# Shaping a minibinder against a BadM/Rrf2 family regulator

The target, a BadM/Rrf2 family transcriptional regulator from Spirochaetales: MKVSSRTQFGFQILCYLALRYGGAPVQGSELATVTGTTEKYIGQIMLTLRASPLVLSSRGAQGGYYLARHPASISLYETLLALEGELPQFEPLSGFASQEFLNNSLKVMQSLLTASLANPLKAHTLEDLVRQGQQASGFGDWVI

The starting design, a 68-residue minibinder: MSELSEREYEFFREHPEIHEKYFEYHREEYRKLSPEERREGRRNPERLEELIDEIGREVLERLRRELQ

The two are predicted to dock like this:
């Protein structure tokens, strides 16, 4: 199971928009600067986020990107799903053992593996991710 | 126009119920996409951008009619 670099940048973008939630829209150039990438790459990621739609945009000199909903209402599950198109999955567990309980035990293991990924992501929000990142840094809110 | 103007953005921020409709109408349109259409959009940025623009225009037209 592997998270793409595009998805890693996507999480950082969403966290930054969450920090700025309720303010002016954030320009793509600012997102490129704070995440350490190019405006072109930001624009490509934003097509995906707008189609989810976790992100909306406005036009004009004061335009830019903003979260469609409050960060406390956006689960990490739905952010990962939007960025990857599907959940990262463990390889399917299946077997053709002659005793049914052995095949059923693989189904049980598969369910436990799936839940171990999905359940914590559903239980945490984008707001939680921002707050925990700030706590780890010791700097408080992201200053801009 | 597929995106909010600066004036529309400020109006929506002052009227959360209207902004909620704006979000919900987008979500309705994106829910109509098949899994294959979603995969195609991820592989073809120009096609995805066209789709986003089309949906944005449709949603704004619908919402503006409802506000009149």
């Amino acid at each position: 199971m592997k998270v793409s670099s595009r998805t890693q940048f996507g999480f950082q973008i969403l966290c930054y928009l969450a920090l700025r939630y309720g303010g002016a829209p954030v320009q793509g150039s600012e997102l490129a600067t704070v995440t350490g990438t190019t405006e072109k790459y930001i624009g490509q990621i934003m097509l995906t986020l707008r189609a989810s739609p976790l992100v909306l945009s406005s036009r004009g000199a004061q335009g830019g990107y903003y979260l469609a909903r409050h960060p406390a209402s956006i689960s990490l599950y739905e952010t990962l799903l939007a960025l990857e198109g599907e959940l990262p999955q463990f390889e399917p567990l299946s077997g053709f053992a002659s005793q049914e309980f052995l095949n059923n035990s693989l189904k049980v293991m598969q369910s436990l593996l799936t839940a171990s990924l999905a359940n914590p992501l559903k239980a945490h929000t984008l707001e939680d991710l921002v707050r925990q990142g700030q706590q780890a840094s010791g700097f408080g809110d992201w200053v801009i | 126009m597929s995106e909010l103007s600066e004036r529309e953005y400020e109006f929506f921020r002052e009227h959360p119920e209207i902004h909620e409709k704006y979000f919900e109408y987008h979500r309705e349109e994106y829910r109509k996409l098949s899994p294959e259409e979603r995969r195609e959009g991820r592989r073809n940025p120009e096609r995805l951008e066209e789709l986003i623009d089309e949906i944005g225009r449709e949603v704004l037209e619908r919402l503006r009619r409802e506000l009149q």

The site combines a helix and its following loop (target Leu47, Arg50, Ala51 and Pro53) with a surface of strands (target Leu56, Ser57, Ser58 and Tyr66). The binder's N-terminal loop runs beside target Ser57 to Arg59, while its helices cover the nearby nonpolar side chains.

All structures and outcomes here are computed predictions, and nothing has been measured in a lab. Each mutant is made from, and compared with, the current lead, meaning the best design so far. Target residues are marked as such, and all others belong to the binder.

## 1. What does E3Q/R27K do?

Glu3, in the N-terminal loop, forms a salt bridge with target Arg50 and a hydrogen bond to target Ser57. Arg27, in helix 2, rests on target Pro53.

The mutant ranks worse. Gln3 keeps the hydrogen bond and Lys27 keeps the packing, but the salt bridge disappears, making the lost negative charge the likeliest cause.

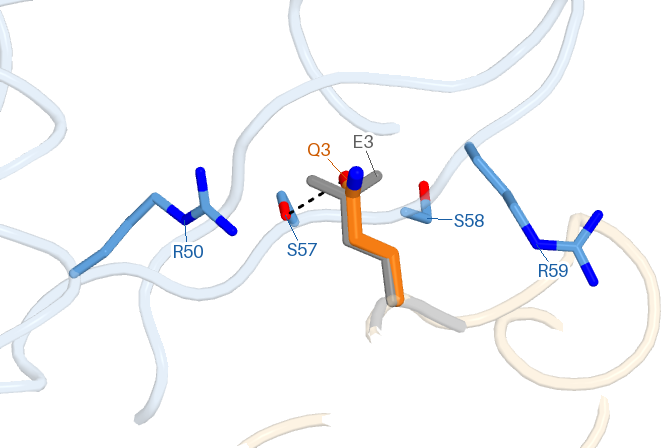
E3Q beside target Arg50 and Ser57, with the old side chain gray, the new one orange and target residues blue. Only one of the repeated predictions is pictured each time, with dashes for its possible hydrogen bonds; the text goes by what most predictions agree on, which may be fewer bonds.

## 2. How does M1F/H26D/R27H/Y30N fare?

Met1 touches target Arg59. Along helix 2, His26 meets target Leu56, Arg27 meets target Pro53, and Tyr30 covers target Ala51 and Pro53.

The predicted loss is large, and the binder can no longer be placed reliably. Short polar side chains may cover this nonpolar patch poorly, though no single replacement can be blamed.

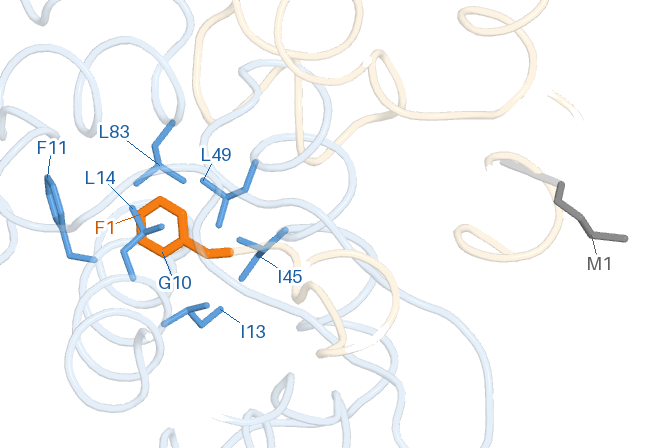
M1F, with the mutant laid onto the earlier pose, near target Phe11, Leu14 and Ile45.

## 3. What comes of E3M/S5E/R27A/E49A?

Glu3 pairs with target Arg50, and nearby Ser5 grazes target Arg59. Arg27 lies against target Pro53, and Glu49, in helix 4, against target Leu47.

Predicted binding is sharply reduced, with no dependable arrangement to inspect. Removing a salt bridge while trimming two packing side chains plausibly takes away too much at once.

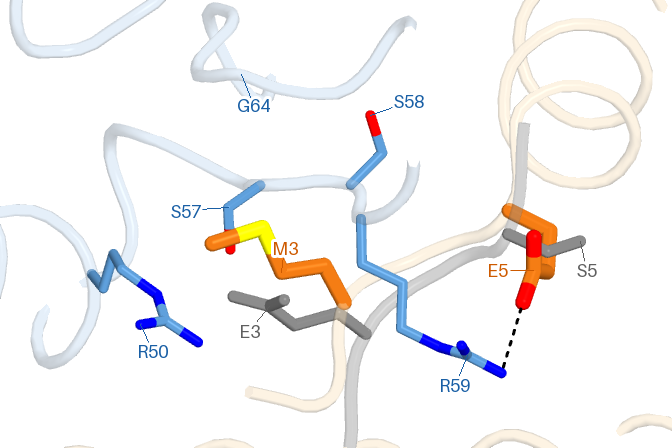
E3M and S5E with target Arg50, Ser57, Ser58 and Arg59.

## 4. Where does Y9E/R13K/R42L/P45R rank?

Tyr9, in helix 1, sits against target Pro25 and Tyr66 and hydrogen-bonds to the backbone of target Gly23. Arg13, Arg42 and Pro45 only brush the target.

It ranks far worse, and its position on the target is uncertain. Tyr9 has the most contact to lose, so exchanging its ring for a carboxylate is a reasonable suspect.

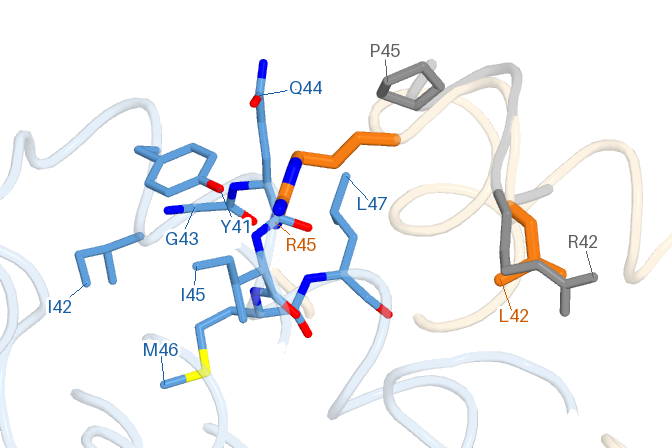
R42L and P45R, superimposed on the earlier pose, beside target Tyr41 through Leu47.

## 5. What happens with E3Y/F23Q?

Glu3 supplies the charge opposite target Arg50, while Phe23, in helix 2, lies across target Pro53, Ala68 and Arg69.

A large predicted loss follows, leaving no trustworthy model of the complex. The pair removes an acid and makes a nonpolar contact polar, and either could contribute.

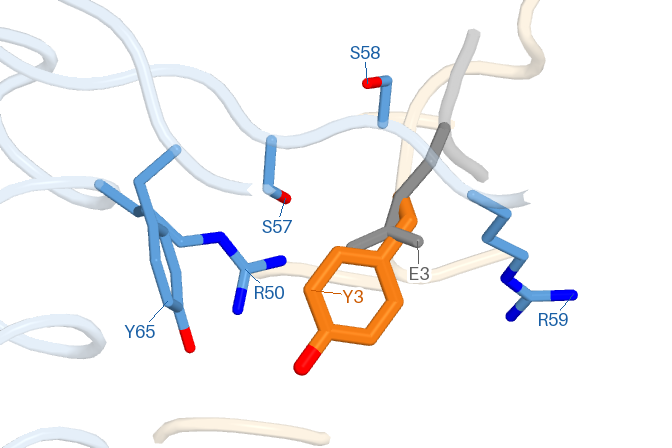
E3Y among target Arg50, Ser57, Arg59 and Tyr65.

## 6. What does L4F change?

Leu4 touches target Ser58, and its backbone hydrogen-bonds to that of target Arg59.

Predicted binding is improved, and this mutant becomes the current lead. Phe4 also reaches target Leu56 and Tyr66 and adds a backbone hydrogen bond with target Ser57. The larger ring probably fills this surface better and seats the loop along the strand. The gain comes even though Glu3 loses its salt bridge and a hydrogen bond in this model.

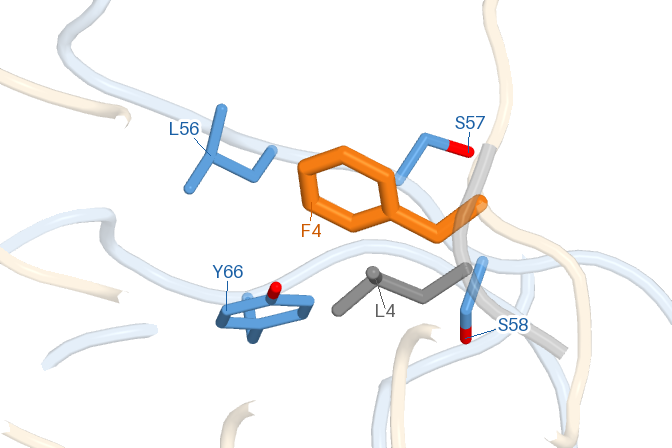
L4F against target Leu56, Ser57, Ser58 and Tyr66.

## 7. How does F23V/I52L compare?

Phe23 contacts target Pro53, Ala68 and Arg69. Ile52, in helix 4, rests on target Leu47, Arg50 and Ala51.

The pair ranks better and is carried forward with Phe4. Val23 still touches target Pro53 and Ala68 but leaves the arginine, while Leu52 keeps the same partners. Both remain hydrophobic, so a better fit of shape seems likely, although their contributions cannot be separated.

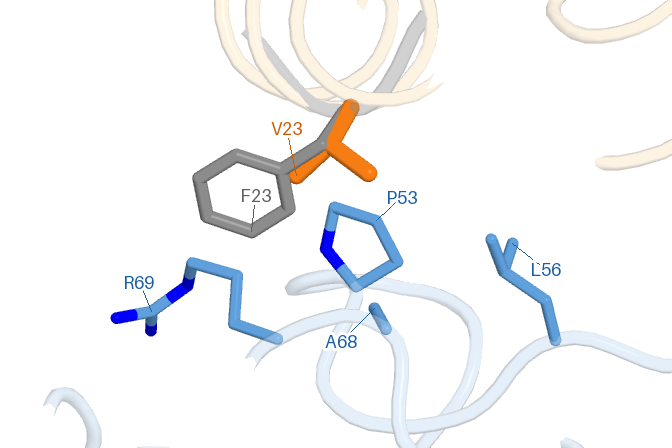
F23V near target Pro53, Leu56, Ala68 and Arg69.

## 8. What is the effect of E3S/H26R?

In the current lead, Glu3 again forms a salt bridge with target Arg50 and hydrogen-bonds to target Ser57. His26 leans on target Pro53.

The result is a large predicted loss. Ser3 contacts target Ser58 and Arg59 instead, and Met1 and Ser2 lose their backbone hydrogen bonds to the target. Arg26 keeps its packing and bonds to the backbone of target Arg50, which points to the disturbed loop as the more likely cause.

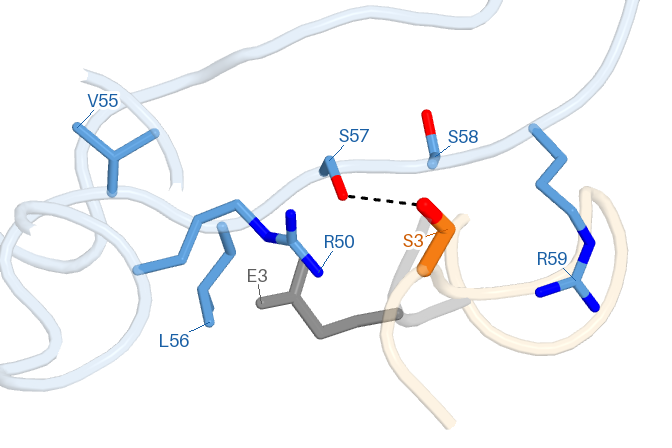
E3S beside target Arg50 and the stretch from target Val55 to Arg59.

## 9. How does E6L turn out?

Glu6, at the start of helix 1, lies against target Gly60.

Predicted binding is reduced. Leu6 only skims target Arg59, and Glu3 loses a hydrogen bond to target Ser57. Leucine apparently finds no nonpolar pocket at this edge of the site.

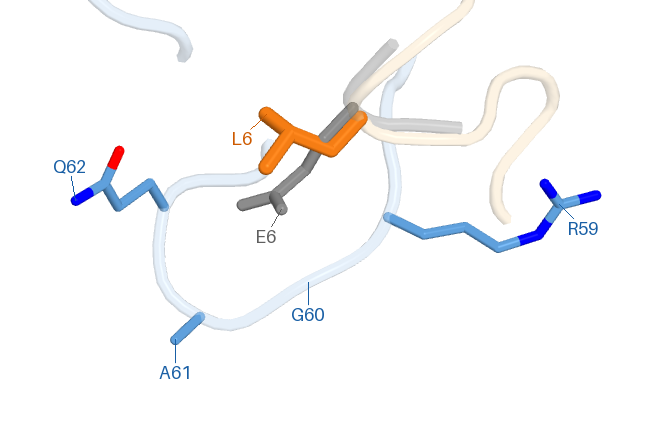
E6L next to target Arg59, Gly60, Ala61 and Gln62.

## 10. What follows from Y30R/P45V?

Tyr30 covers target Ala51, and Pro45, in helix 4, makes only glancing contact with target Leu47.

This mutant ranks far worse and has no reliable placement. Arginine may be a poor cover for alanine, or removing proline may alter the binder's shape, but there are no new contacts to settle the matter.

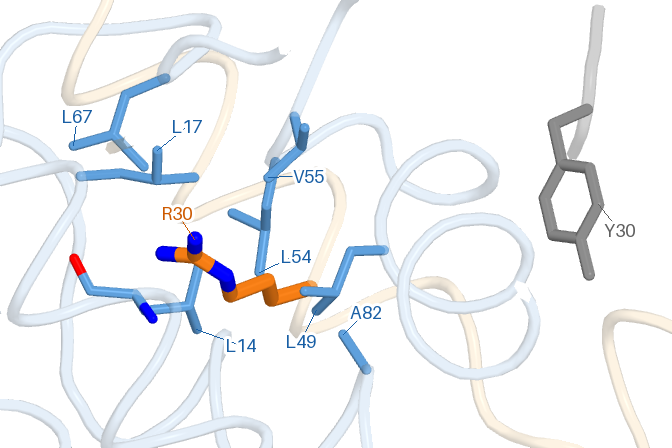
Y30R, overlaid on the earlier pose, with target Leu49, Leu54, Val55 and Leu67.

## 11. What does F4H do?

Phe4 presses on target Leu56 and Ser58, while its backbone pairs with target Ser57 and Arg59.

Predicted binding is greatly reduced. His4 preserves the backbone pairing but loses target Leu56, and Met1 and Ser2 give up contacts too. Since this replacement stands alone, it suggests that a smaller, polar ring cannot supply the hydrophobic contact needed here.

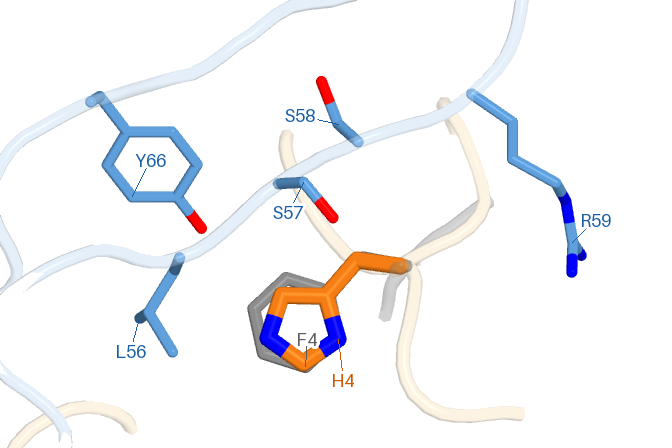
F4H with target Leu56, Ser58 and Tyr66.

## 12. Where does E10R/E14R/E29K/G41A land?

Glu10 and Glu14 sit in helix 1, Glu29 in helix 2 and Gly41 in helix 3. None touches the target consistently.

There is a predicted gain, and all four replacements join the current lead. The new residues make no steady target contact either. Elsewhere, His26 gains a hydrogen bond to the backbone of target Ala51, and Asp53 loses a salt bridge with target Arg50. These contacts do not clearly explain the result; altered overall charge or alanine's preference for helices might contribute.

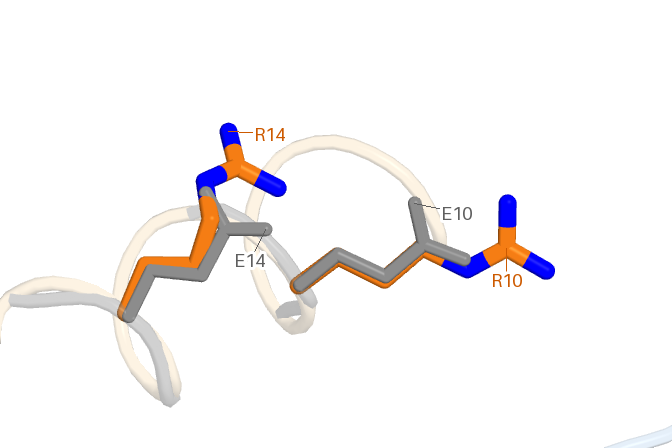
E10R and E14R, with no target residue close enough to draw.

## 13. How does Y9R fare?

Tyr9 lies across target Pro25, Ser58 and Tyr66.

The mutant ranks worse. Arg9 keeps those partners and bonds to the backbone of target Gly23, but Arg13, His19 and His26 each lose a hydrogen bond. Although Glu6 and Glu8 gain contacts, a rigid ring may position the helices better than a flexible, charged chain does.

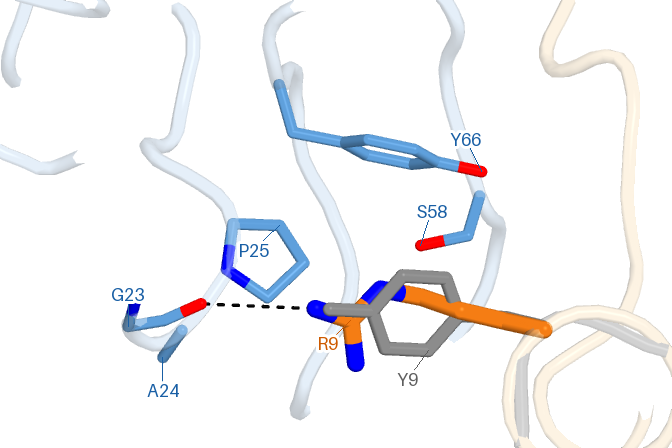
Y9R among target Gly23, Pro25, Ser58 and Tyr66.

## 14. What comes of M1Y/F4M?

Met1 hydrogen-bonds through its backbone to target Arg50, and Phe4 rests on target Leu56 and Ser58.

The pair brings a predicted loss. Tyr1 hardly reaches target Arg50, and Glu3 loses its backbone pairing with target Ser57, although Met4 retains phenylalanine's contacts. Either replacement could be loosening the loop.

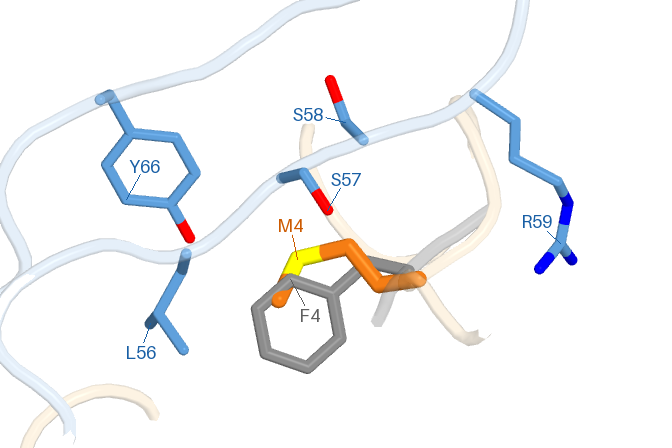
F4M beside target Leu56, Ser58 and Tyr66.

## 15. What happens with M1E/E3W/Y9W/V23Y?

Met1 and Glu3 both engage target Arg50, with Glu3 also bonded to target Ser57. Tyr9 covers target Pro25, Ser58 and Tyr66, and Val23 meets target Pro53 and Ala68.

Predicted binding is much reduced. All three new rings find packing partners, and Tyr23 hydrogen-bonds to target Arg69. However, Trp3 lacks the salt bridge and strand hydrogen bonds, and Glu1 merely grazes target Arg59. Added bulk seems not to make up for the loop's lost polar contacts.

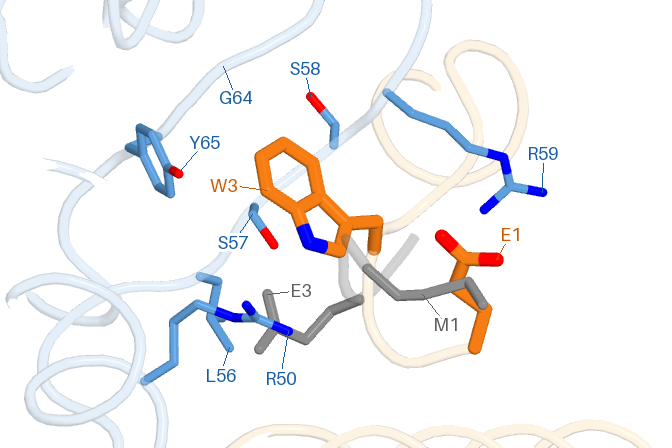
E3W and M1E with target Arg50, Ser57, Arg59 and Tyr65.

## 16. How does S5R/E8Y compare?

Ser5, in the loop, and Glu8, in helix 1, each touch target Arg59 lightly.

It ranks far worse than the current lead. Arg5 puts a positive charge near target Arg59, Tyr8 only brushes target Ser57 and Tyr66, and Met1 and Ser2 lose contacts. Repulsion is a plausible cause, perhaps compounded by the removal of a nearby acid.

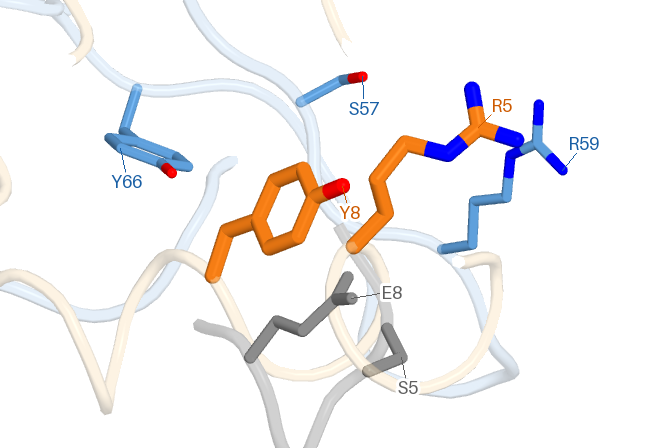
E8Y and S5R near target Ser57, Arg59 and Tyr66.

## 17. What is the effect of R27E?

Arg27 now sits close to another positive side chain, target Arg69.

Predicted binding is essentially unchanged, so the current lead stays. Glu27 makes only faint contact with target Ser52 and Pro53. Reversing the charge brings no clear benefit, suggesting that the neighboring arginines cost little.

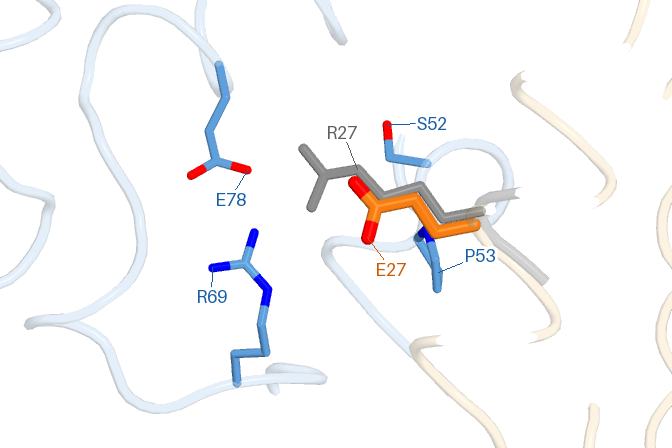
R27E with target Ser52, Pro53, Arg69 and Glu78.

## 18. Where does E6P/R27T rank?

Glu6 skims target Arg59 and Gln62, and Arg27 remains near target Arg69.

The mutant ranks about level and is not carried forward. Pro6 settles against target Arg59, and Thr27 hydrogen-bonds to the backbone of target Ser52. These peripheral contacts may add little, or the two replacements may offset each other.

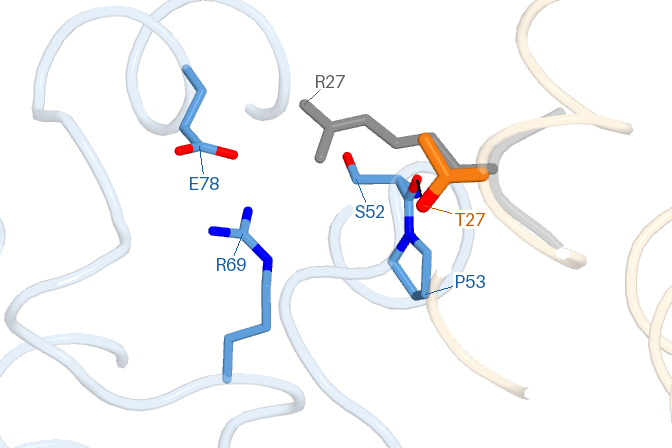
R27T beside target Ser52, Pro53, Arg69 and Glu78.

## What does this target want from a binder?

The best design overall is mutant 12, which carries L4F/E10R/E14R/F23V/E29K/G41A/I52L. It ranks far better than the start and has a confidently predicted interface.

Its sequence: MSEFSEREYRFFRRHPEIHEKYVEYHREKYRKLSPEERREARRNPERLEELLDEIGREVLERLRRELQ

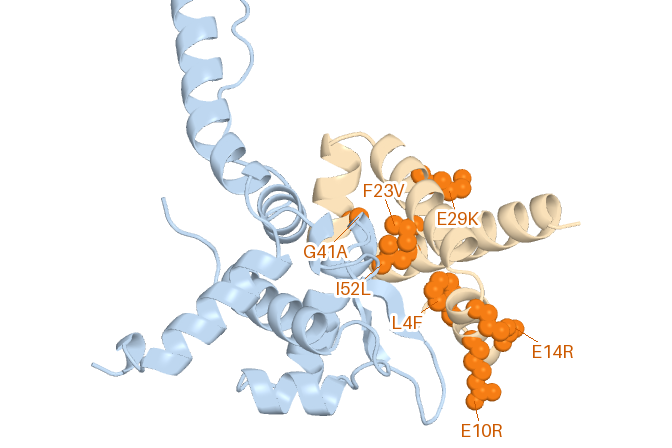
The whole final complex, with the target pale blue, the binder pale orange and side chains that differ from the start as orange spheres.

The predictions favor an N-terminal loop whose backbone pairs with target Ser57 and Arg59. Position 4 does best with a large hydrophobic ring against target Leu56: phenylalanine outranks both leucine and histidine in single replacements. Glutamate appears to suit position 3, linking target Arg50 and Ser57. Every mutant that replaces it ranks worse, although each also carries other changes.

Along the helices, the predictions favor tyrosine over arginine at position 9, against target Pro25 and Tyr66. The best model also places nonpolar Val23 on target Pro53 and Ala68, Tyr30 on target Ala51, and Leu48 and Leu52 on target Leu47. His19 and His26 add hydrogen bonds, and Arg39 forms a salt bridge with target Glu86, though none of these is tested alone. Position 27 tolerates varied side chains, and replacements away from the interface can improve predicted binding.

The changes to avoid, judging by these predictions, are polar replacements on the nonpolar patches, leucine at position 6, added positive charge beside target Arg59, and bulk that comes at the expense of the loop's hydrogen bonds.